The surface this nanobody covers is a mostly helical face of an HPt domain-containing protein from Tepidamorphaceae. It includes a hydrophobic patch, a stretch bearing histidines, a run of acidic residues and a helix carrying arginines.

Target sequence: MEKRMGRSANTHRTPEAISVTPTAPPVDLVHLTRHSLGDTELEREVLQLFVAQSSVYLNRLKEASNGEQWRRATRTISGAARGIGAWNLAASADTAALFGHNVEDDRSRNAIIDVENQITLVNAYIRSLFLIH

Starting nanobody: EVQLVESGGGLVQAGGFLRLSCELRGSSFRLVAVAWFRQAPGKEREFVAGMNLLTYYAEFVKGRFTISRDNAKSTVYLQMSSLKPEDTAIYFCARSDDFFGPWYPEDLDYWGRGTQVTVSS

Predicted complex (target, then binder):
Amino acid sequence: MEKRMGRSANTHRTPEAISVTPTAPPVDLVHLTRHSLGDTELEREVLQLFVAQSSVYLNRLKEASNGEQWRRATRTISGAARGIGAWNLAASADTAALFGHNVEDDRSRNAIIDVENQITLVNAYIRSLFLIH
Amino acid sequence: EVQLVESGGGLVQAGGFLRLSCELRGSSFRLVAVAWFRQAPGKEREFVAGMNLLTYYAEFVKGRFTISRDNAKSTVYLQMSSLKPEDTAIYFCARSDDFFGPWYPEDLDYWGRGTQVTVSS
Repeated sequence: MEKRMGRSANTHRTPEAISVTPTAPPVDLVHLTRHSLGDTELEREVLQLFVAQSSVYLNRLKEASNGEQWRRATRTISGAARGIGAWNLAASADTAALFGHNVEDDRSRNAIIDVENQITLVNAYIRSLFLIH
Repeated sequence: EVQLVESGGGLVQAGGFLRLSCELRGSSFRLVAVAWFRQAPGKEREFVAGMNLLTYYAEFVKGRFTISRDNAKSTVYLQMSSLKPEDTAIYFCARSDDFFGPWYPEDLDYWGRGTQVTVSS
């Protein structure tokens, strides 16, 4: 039963000729609810754990000194992101994995920046969920 | 002290069923990543199934084995069906300190002693 993607929406988005389109949230909560079987306390704990661990994951990526460390760091971020339904973060980590550590420094630096930006968006979103009653 | 205790192994005929159990002792069970690995004689230890929020299966066992957990008993199970002689191995339970970490042997921080599964033809 998928209540989350509720067509609750009396919300047909108006199809105006605008340059800005709505973006999906940084975390797919329907995915998370499906895999937690509706246990909201578990969902909260998993999301809080991600926020707590994400800086460790990012530091491992920034500090990778060879291709093996880089590959492991990107796979860890990608797996964690998929686990909570952070699809854009997962995509950024997968892209970083394709470049490898020994690719041009600019490409590795840009990949790290992209992953860091996505983690920032995900963490901000998660924190906002727990500020709302 | 973290301990993982496997049980449920034994001798079974091909096509049979077996349920392995892995009891986690000495730590909280709530947010735990646990996996089953197996090692046949003369072979490397290989991933079978793992569980954190999601479940993961090696391609060769998908559809025949099911990983599950009982939080009240701090126990993870591997339900095995349609067993083949090729499934004969020592089955190990392993745990990661990193709930989201990848499922390679070097990423698992704690290992049980293993339980023997023997599938006769």

All structures and effects described here come from computational prediction, not measurement. Numbering is sequential along each chain rather than by an antibody scheme. Every mutation is in the binder, and each mutant is compared with its parent, the best design so far.

With proline in place of Leu31 and asparagine in place of Leu54, binding is predicted to be poorer. In CDR1, Pro31 keeps the leucine's contact with target Glu45 and adds target Leu42 and Val46. In CDR2, Asn54 trades packing against target His35 and Gly83 for a hydrogen bond to that histidine. The binder shifts and its Arg30 loses a salt bridge to target Glu45. Either mutation could be responsible.

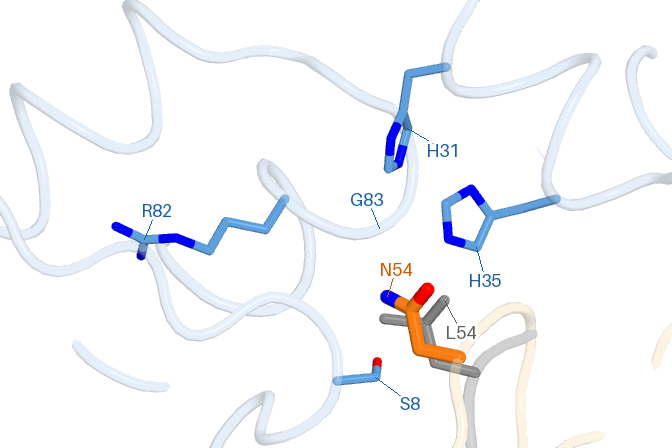
Asparagine in place of Leu54 near target His31, His35 and Gly83, with the old side chain gray, the new one orange and target residues blue. Each close-up shows one of several predicted models, with close polar atoms joined by dashes; some don't hold up in repeat predictions, and the text doesn't count them.

The mutant with isoleucine in place of Phe100 is predicted to bind far more weakly than the parent. This CDR3 ring lies against target Val46, Leu49, Phe50, Tyr57, Ala80 and Ile84, and with isoleucine the binder cannot be placed reliably. Hydrophobicity alone seems insufficient, perhaps because a branched chain cannot span the patch as a ring does.

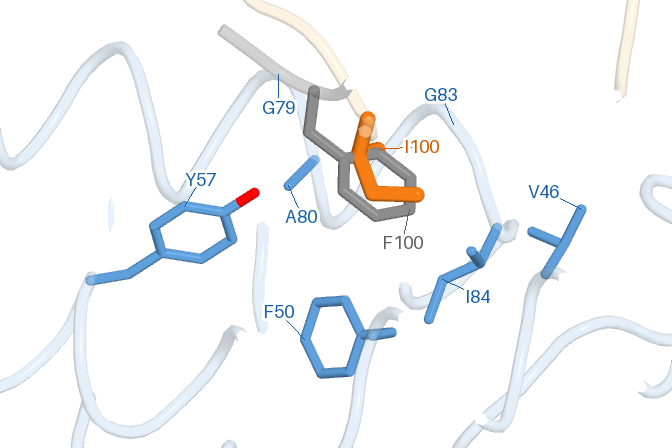
Isoleucine in place of Phe100, with target Val46, Phe50, Tyr57, Ala80 and Ile84.

Valine in place of Leu53 plus arginine in place of Phe100 gives a large loss in predicted affinity. The parent's Leu53, in CDR2, rests on target His35 and Ser36. Again no dependable complex emerges. Putting a charge into the hydrophobic patch is a plausible cause, though valine may contribute.

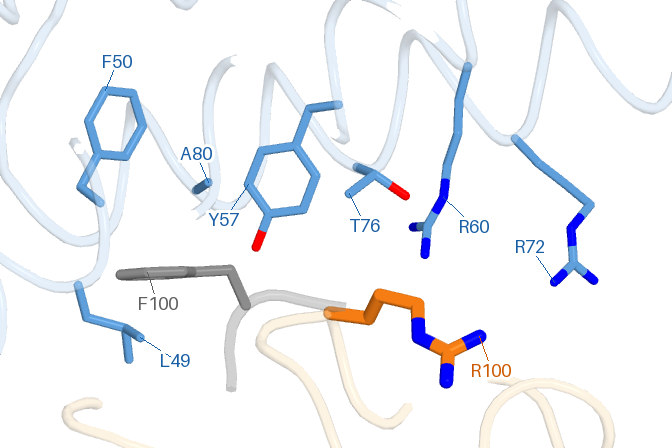
Arginine in place of Phe100, overlaid on the parent's pose near target Leu49, Phe50 and Tyr57.

For lysine in place of Arg30 and valine in place of Asp98, computed binding is much weaker. Lys30 retains the salt bridge to target Glu45. In CDR3, Val98 still touches target Tyr57 but loses the aspartate's hydrogen bond to it and the salt bridge to target Arg60. Those polar losses may explain the drop, but neither mutation is tested alone.

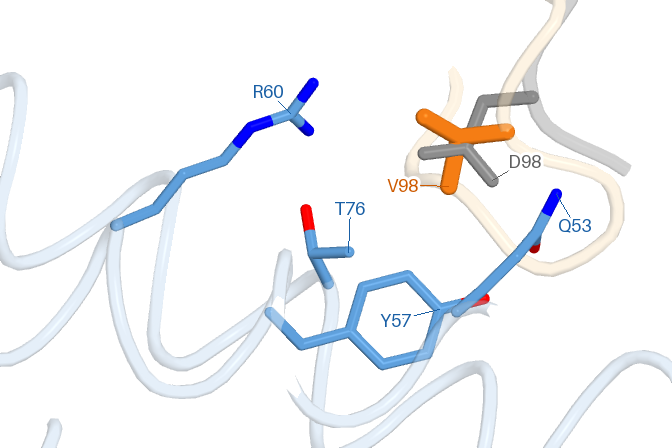
Valine in place of Asp98, with target Gln53, Tyr57 and Arg60.

Tyrosine in place of Arg30 with glutamate in place of Leu54 is a predicted setback. Tyr30 packs against target Leu42 and Glu45, but offers the glutamate a hydrogen bond instead of a salt bridge. Glu54 stays on target His35 and loses target Gly83 as the binder moves. Both the lost charge pairing and the reduced packing could matter.

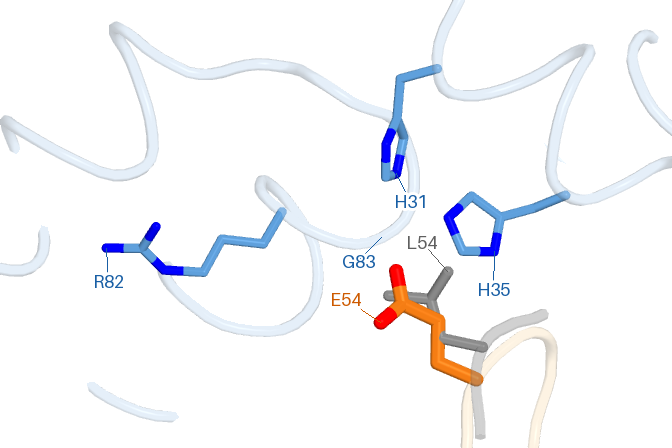
Glutamate in place of Leu54, with target His31, His35, Arg82 and Gly83.

Introduced together, tryptophan in place of Leu53 and methionine in place of Leu54 greatly improve predicted affinity. Trp53 keeps the contacts with target His35 and Ser36, extends to target Leu32, Leu42, Glu43 and Val46, and hydrogen bonds to the backbone of target Gly83. An indole offers both a broad face and an NH donor, which probably suits this partly polar site. Met54 adds target His31 to the leucine's contacts. The binder repositions, losing the bridge from its Asp98 to target Arg60 and the contact of its Phe100 with target Tyr57. Both mutations carry forward and share the credit.

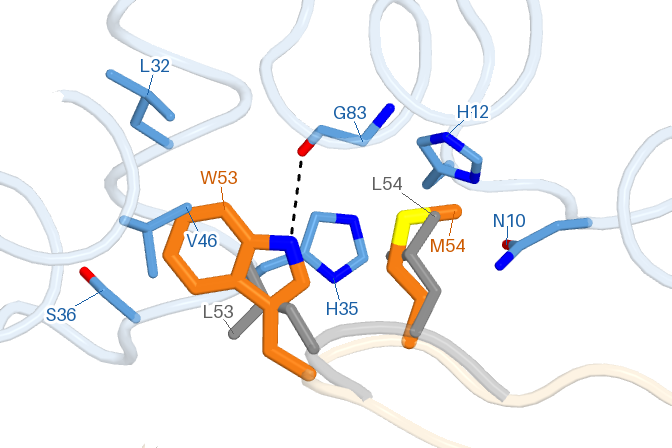
Tryptophan in place of Leu53 and methionine in place of Leu54, with the earlier binder overlaid on the mutant's pose near target Leu32, His35, Ser36, Val46 and Gly83.

If serine goes in place of Phe100, binding is expected to be poorer. Ser100 touches only target Thr76, giving up the ring's hydrophobic contacts. The binder shifts, and although its Phe99 reaches target Ala80 and some new salt bridges form, these apparently do not compensate.

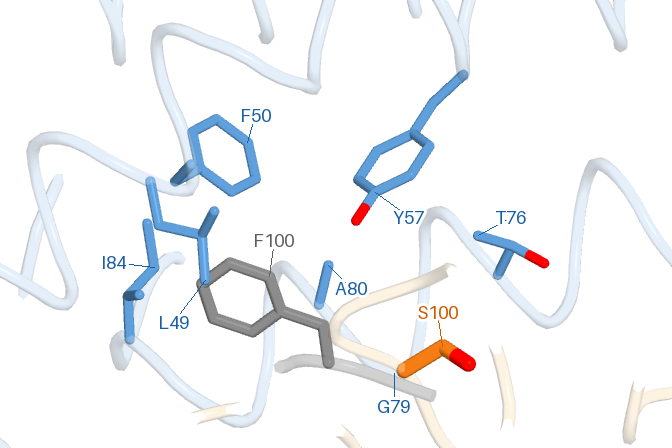
Serine in place of Phe100, with target Leu49, Phe50, Thr76 and Ala80.

A mutant with histidine in place of Phe99, leucine in place of Phe100 and valine in place of Tyr104 is modelled as binding far more weakly. Phe99 covered target Val46 and Leu49, whereas His99 finds no stable partner. Leu100 retains only target Ala80. Val104 touches target Arg75 but cannot reproduce the tyrosine's hydrogen bond to it. The likely problem is that CDR3 loses much of its hydrophobic grip.

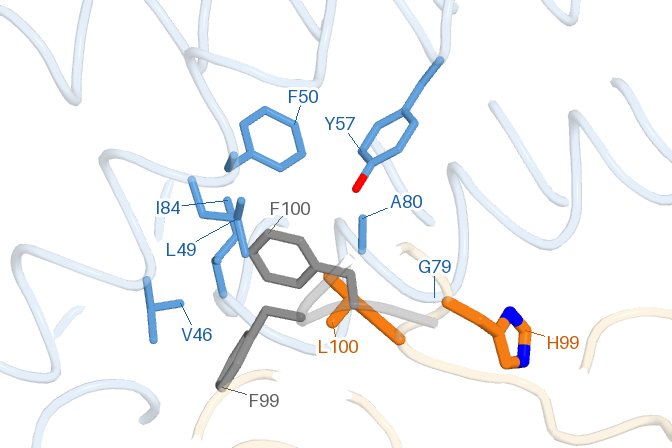
Leucine in place of Phe100 and histidine in place of Phe99, with target Val46, Leu49, Phe50 and Ala80.

Phenylalanine in place of Tyr56, arginine in place of Pro102 and leucine in place of Tyr104 leave predicted affinity about unchanged. CDR2 position 56 has no lasting target contact either way. Arg102 keeps the proline's contact with target Thr76 and adds packing on target Arg72, but sits near the like charges of that residue and target Arg75. Leu104 only grazes target Arg72, suggesting that the tyrosine's hydrogen bond is dispensable in this combination. The parent stays.

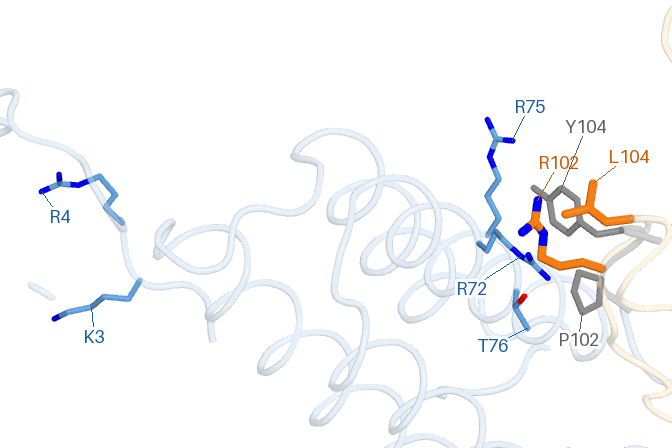
Arginine in place of Pro102 and leucine in place of Tyr104, with target Arg72, Arg75 and Thr76.

Computed binding is much weaker with phenylalanine in place of Met54, tyrosine in place of Glu59 and glutamine in place of Glu106. Phe54 touches the same residues as methionine, and position 59 stays off the interface. Gln106, in CDR3, still lies against target Arg72 but loses the salt bridge. That missing charge may matter, though a poorly fitting ring at 54 cannot be excluded.

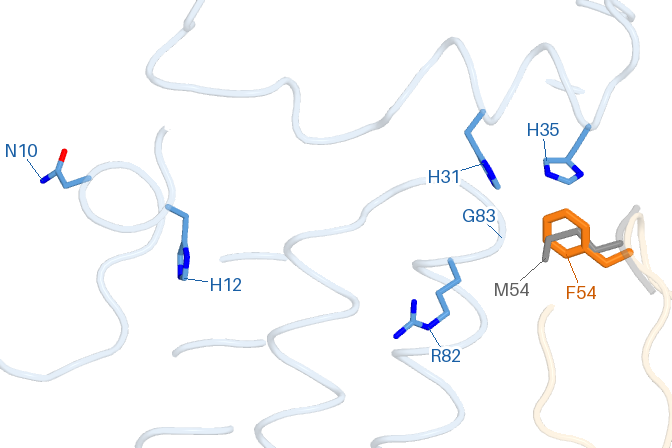
Phenylalanine in place of Met54, with target His31, His35 and Gly83.

Isoleucine in place of Leu31, methionine in place of Phe100 and valine in place of Trp103 add up to a large predicted setback. In a shifted pose, position 31 moves from target Glu45 to target Leu42 and Val46, while 103 remains without a stable contact. Met100 gains target Gly83 but loses target Leu49, Phe50 and Ile84, which fits a preference for the ring without isolating it.

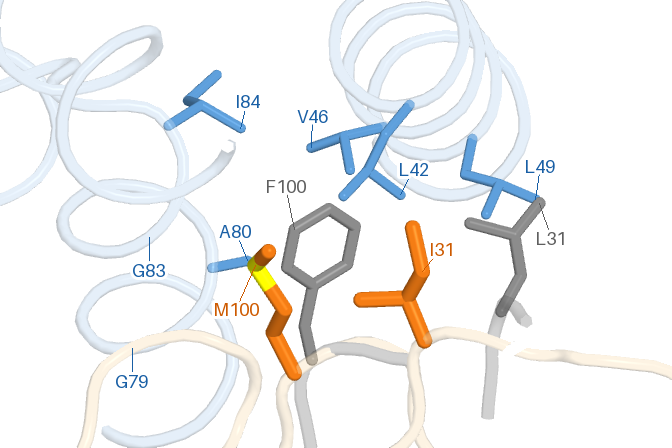
Methionine in place of Phe100 and isoleucine in place of Leu31, with target Leu42, Val46, Leu49 and Ala80.

On its own, asparagine in place of Asp97 improves predicted affinity. Neither side chain at this CDR3 position holds a contact with the target, and the only gain is binder Leu31 reaching target Leu42. Removing the charge might affect the loop indirectly, but the contacts do not really explain the result. Asn97 is carried forward.

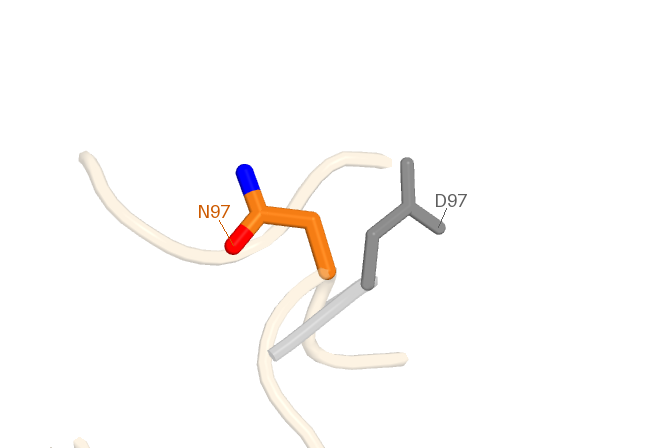
Asparagine in place of Asp97, with no target residue near enough to draw.

With glutamine in place of Gly101, valine in place of Pro102 and arginine in place of Trp103, binding is expected to be better. Glycine had no stable contact, whereas Gln101 packs against target Thr76 and hydrogen bonds to its backbone. Val102 gives up the proline's contact with that threonine, Arg103 stays unengaged, and binder Tyr104 leaves target Arg72. The new hydrogen bond is a reasonable but untested explanation. All three mutations enter the parent.

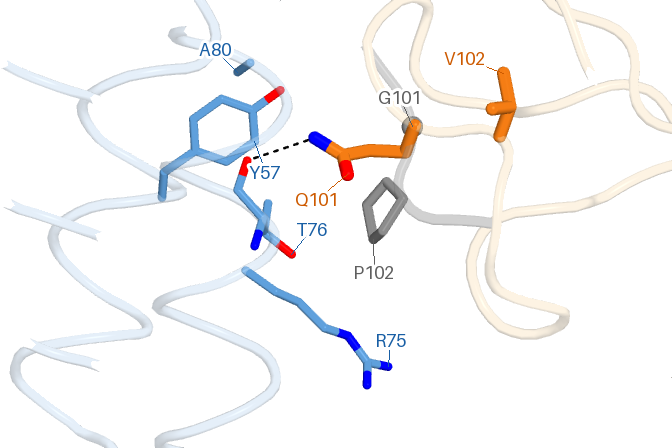
Glutamine in place of Gly101 and valine in place of Pro102, with target Tyr57, Arg75, Thr76 and Ala80.

The mutant with valine in place of Arg30 is predicted to bind about as strongly as the parent. Arginine forms salt bridges with target Asp39 and Glu45 and leans on target Leu42, while valine merely brushes that glutamate. Possibly these bridges contribute little because water competes for the charges. Arg30 is retained.

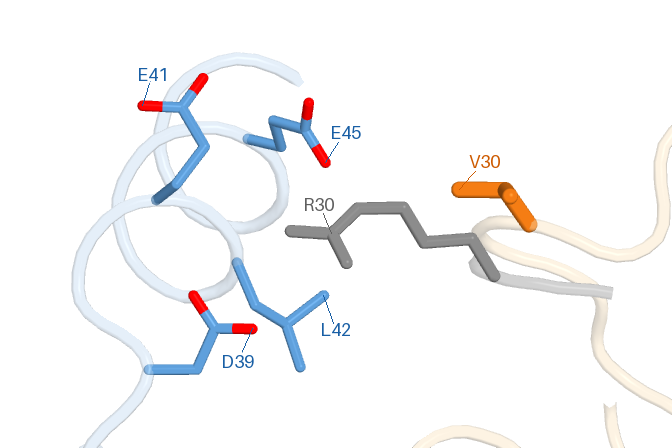
Valine in place of Arg30, with target Asp39, Glu41, Leu42 and Glu45.

Lysine in place of Arg30 plus leucine in place of Phe99 brings a loss in predicted affinity. Lys30 bridges only to target Glu45, and Leu99 hardly reaches target Val46 and Leu49. Binder Trp53 and Glu106 also exchange some contacts. Since valine is tolerated at 30, the missing ring at 99 is the likelier cause, though it is not isolated.

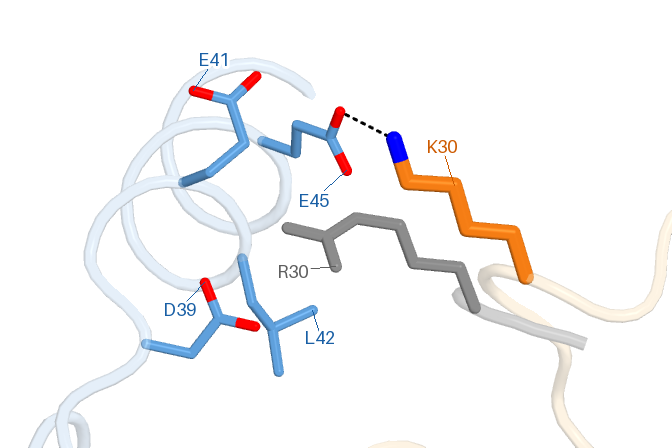
Lysine in place of Arg30, with target Asp39, Glu41, Leu42 and Glu45.

The best design overall, predicted to bind far better than the start, carries Trp53, Met54, Asn97, Gln101, Val102 and Arg103.

Final sequence: EVQLVESGGGLVQAGGFLRLSCELRGSSFRLVAVAWFRQAPGKEREFVAGMNWMTYYAEFVKGRFTISRDNAKSTVYLQMSSLKPEDTAIYFCARSNDFFQVRYPEDLDYWGRGTQVTVSS

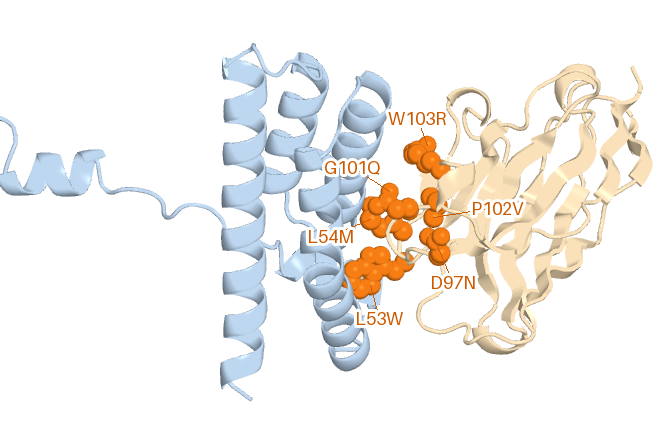
The final complex, with the target pale blue, the binder pale orange and side chains that differ from the start as orange spheres.

For this target, the predictions favor an aromatic core: binder Phe99 and Phe100 over the patch around target Val46, Leu49 and Phe50, and binder Trp53 with Met54 beside target His35 and Gly83. Around that core, they favor designs with Asp98 hydrogen bonding to target Tyr57, Gln101 reaching target Thr76 and Glu106 pairing with target Arg72 and Arg75, although that evidence comes from combined mutations. Neutral asparagine is preferred over aspartate at binder position 97, while positions 30, 56, 102 and 104 appear more forgiving. Above all, avoid replacing binder Phe100, since every mutant that does so fares worse, and be wary of removing the ring at 99, the acids at 98 and 106, or the flexible hydrophobic side chain at 54.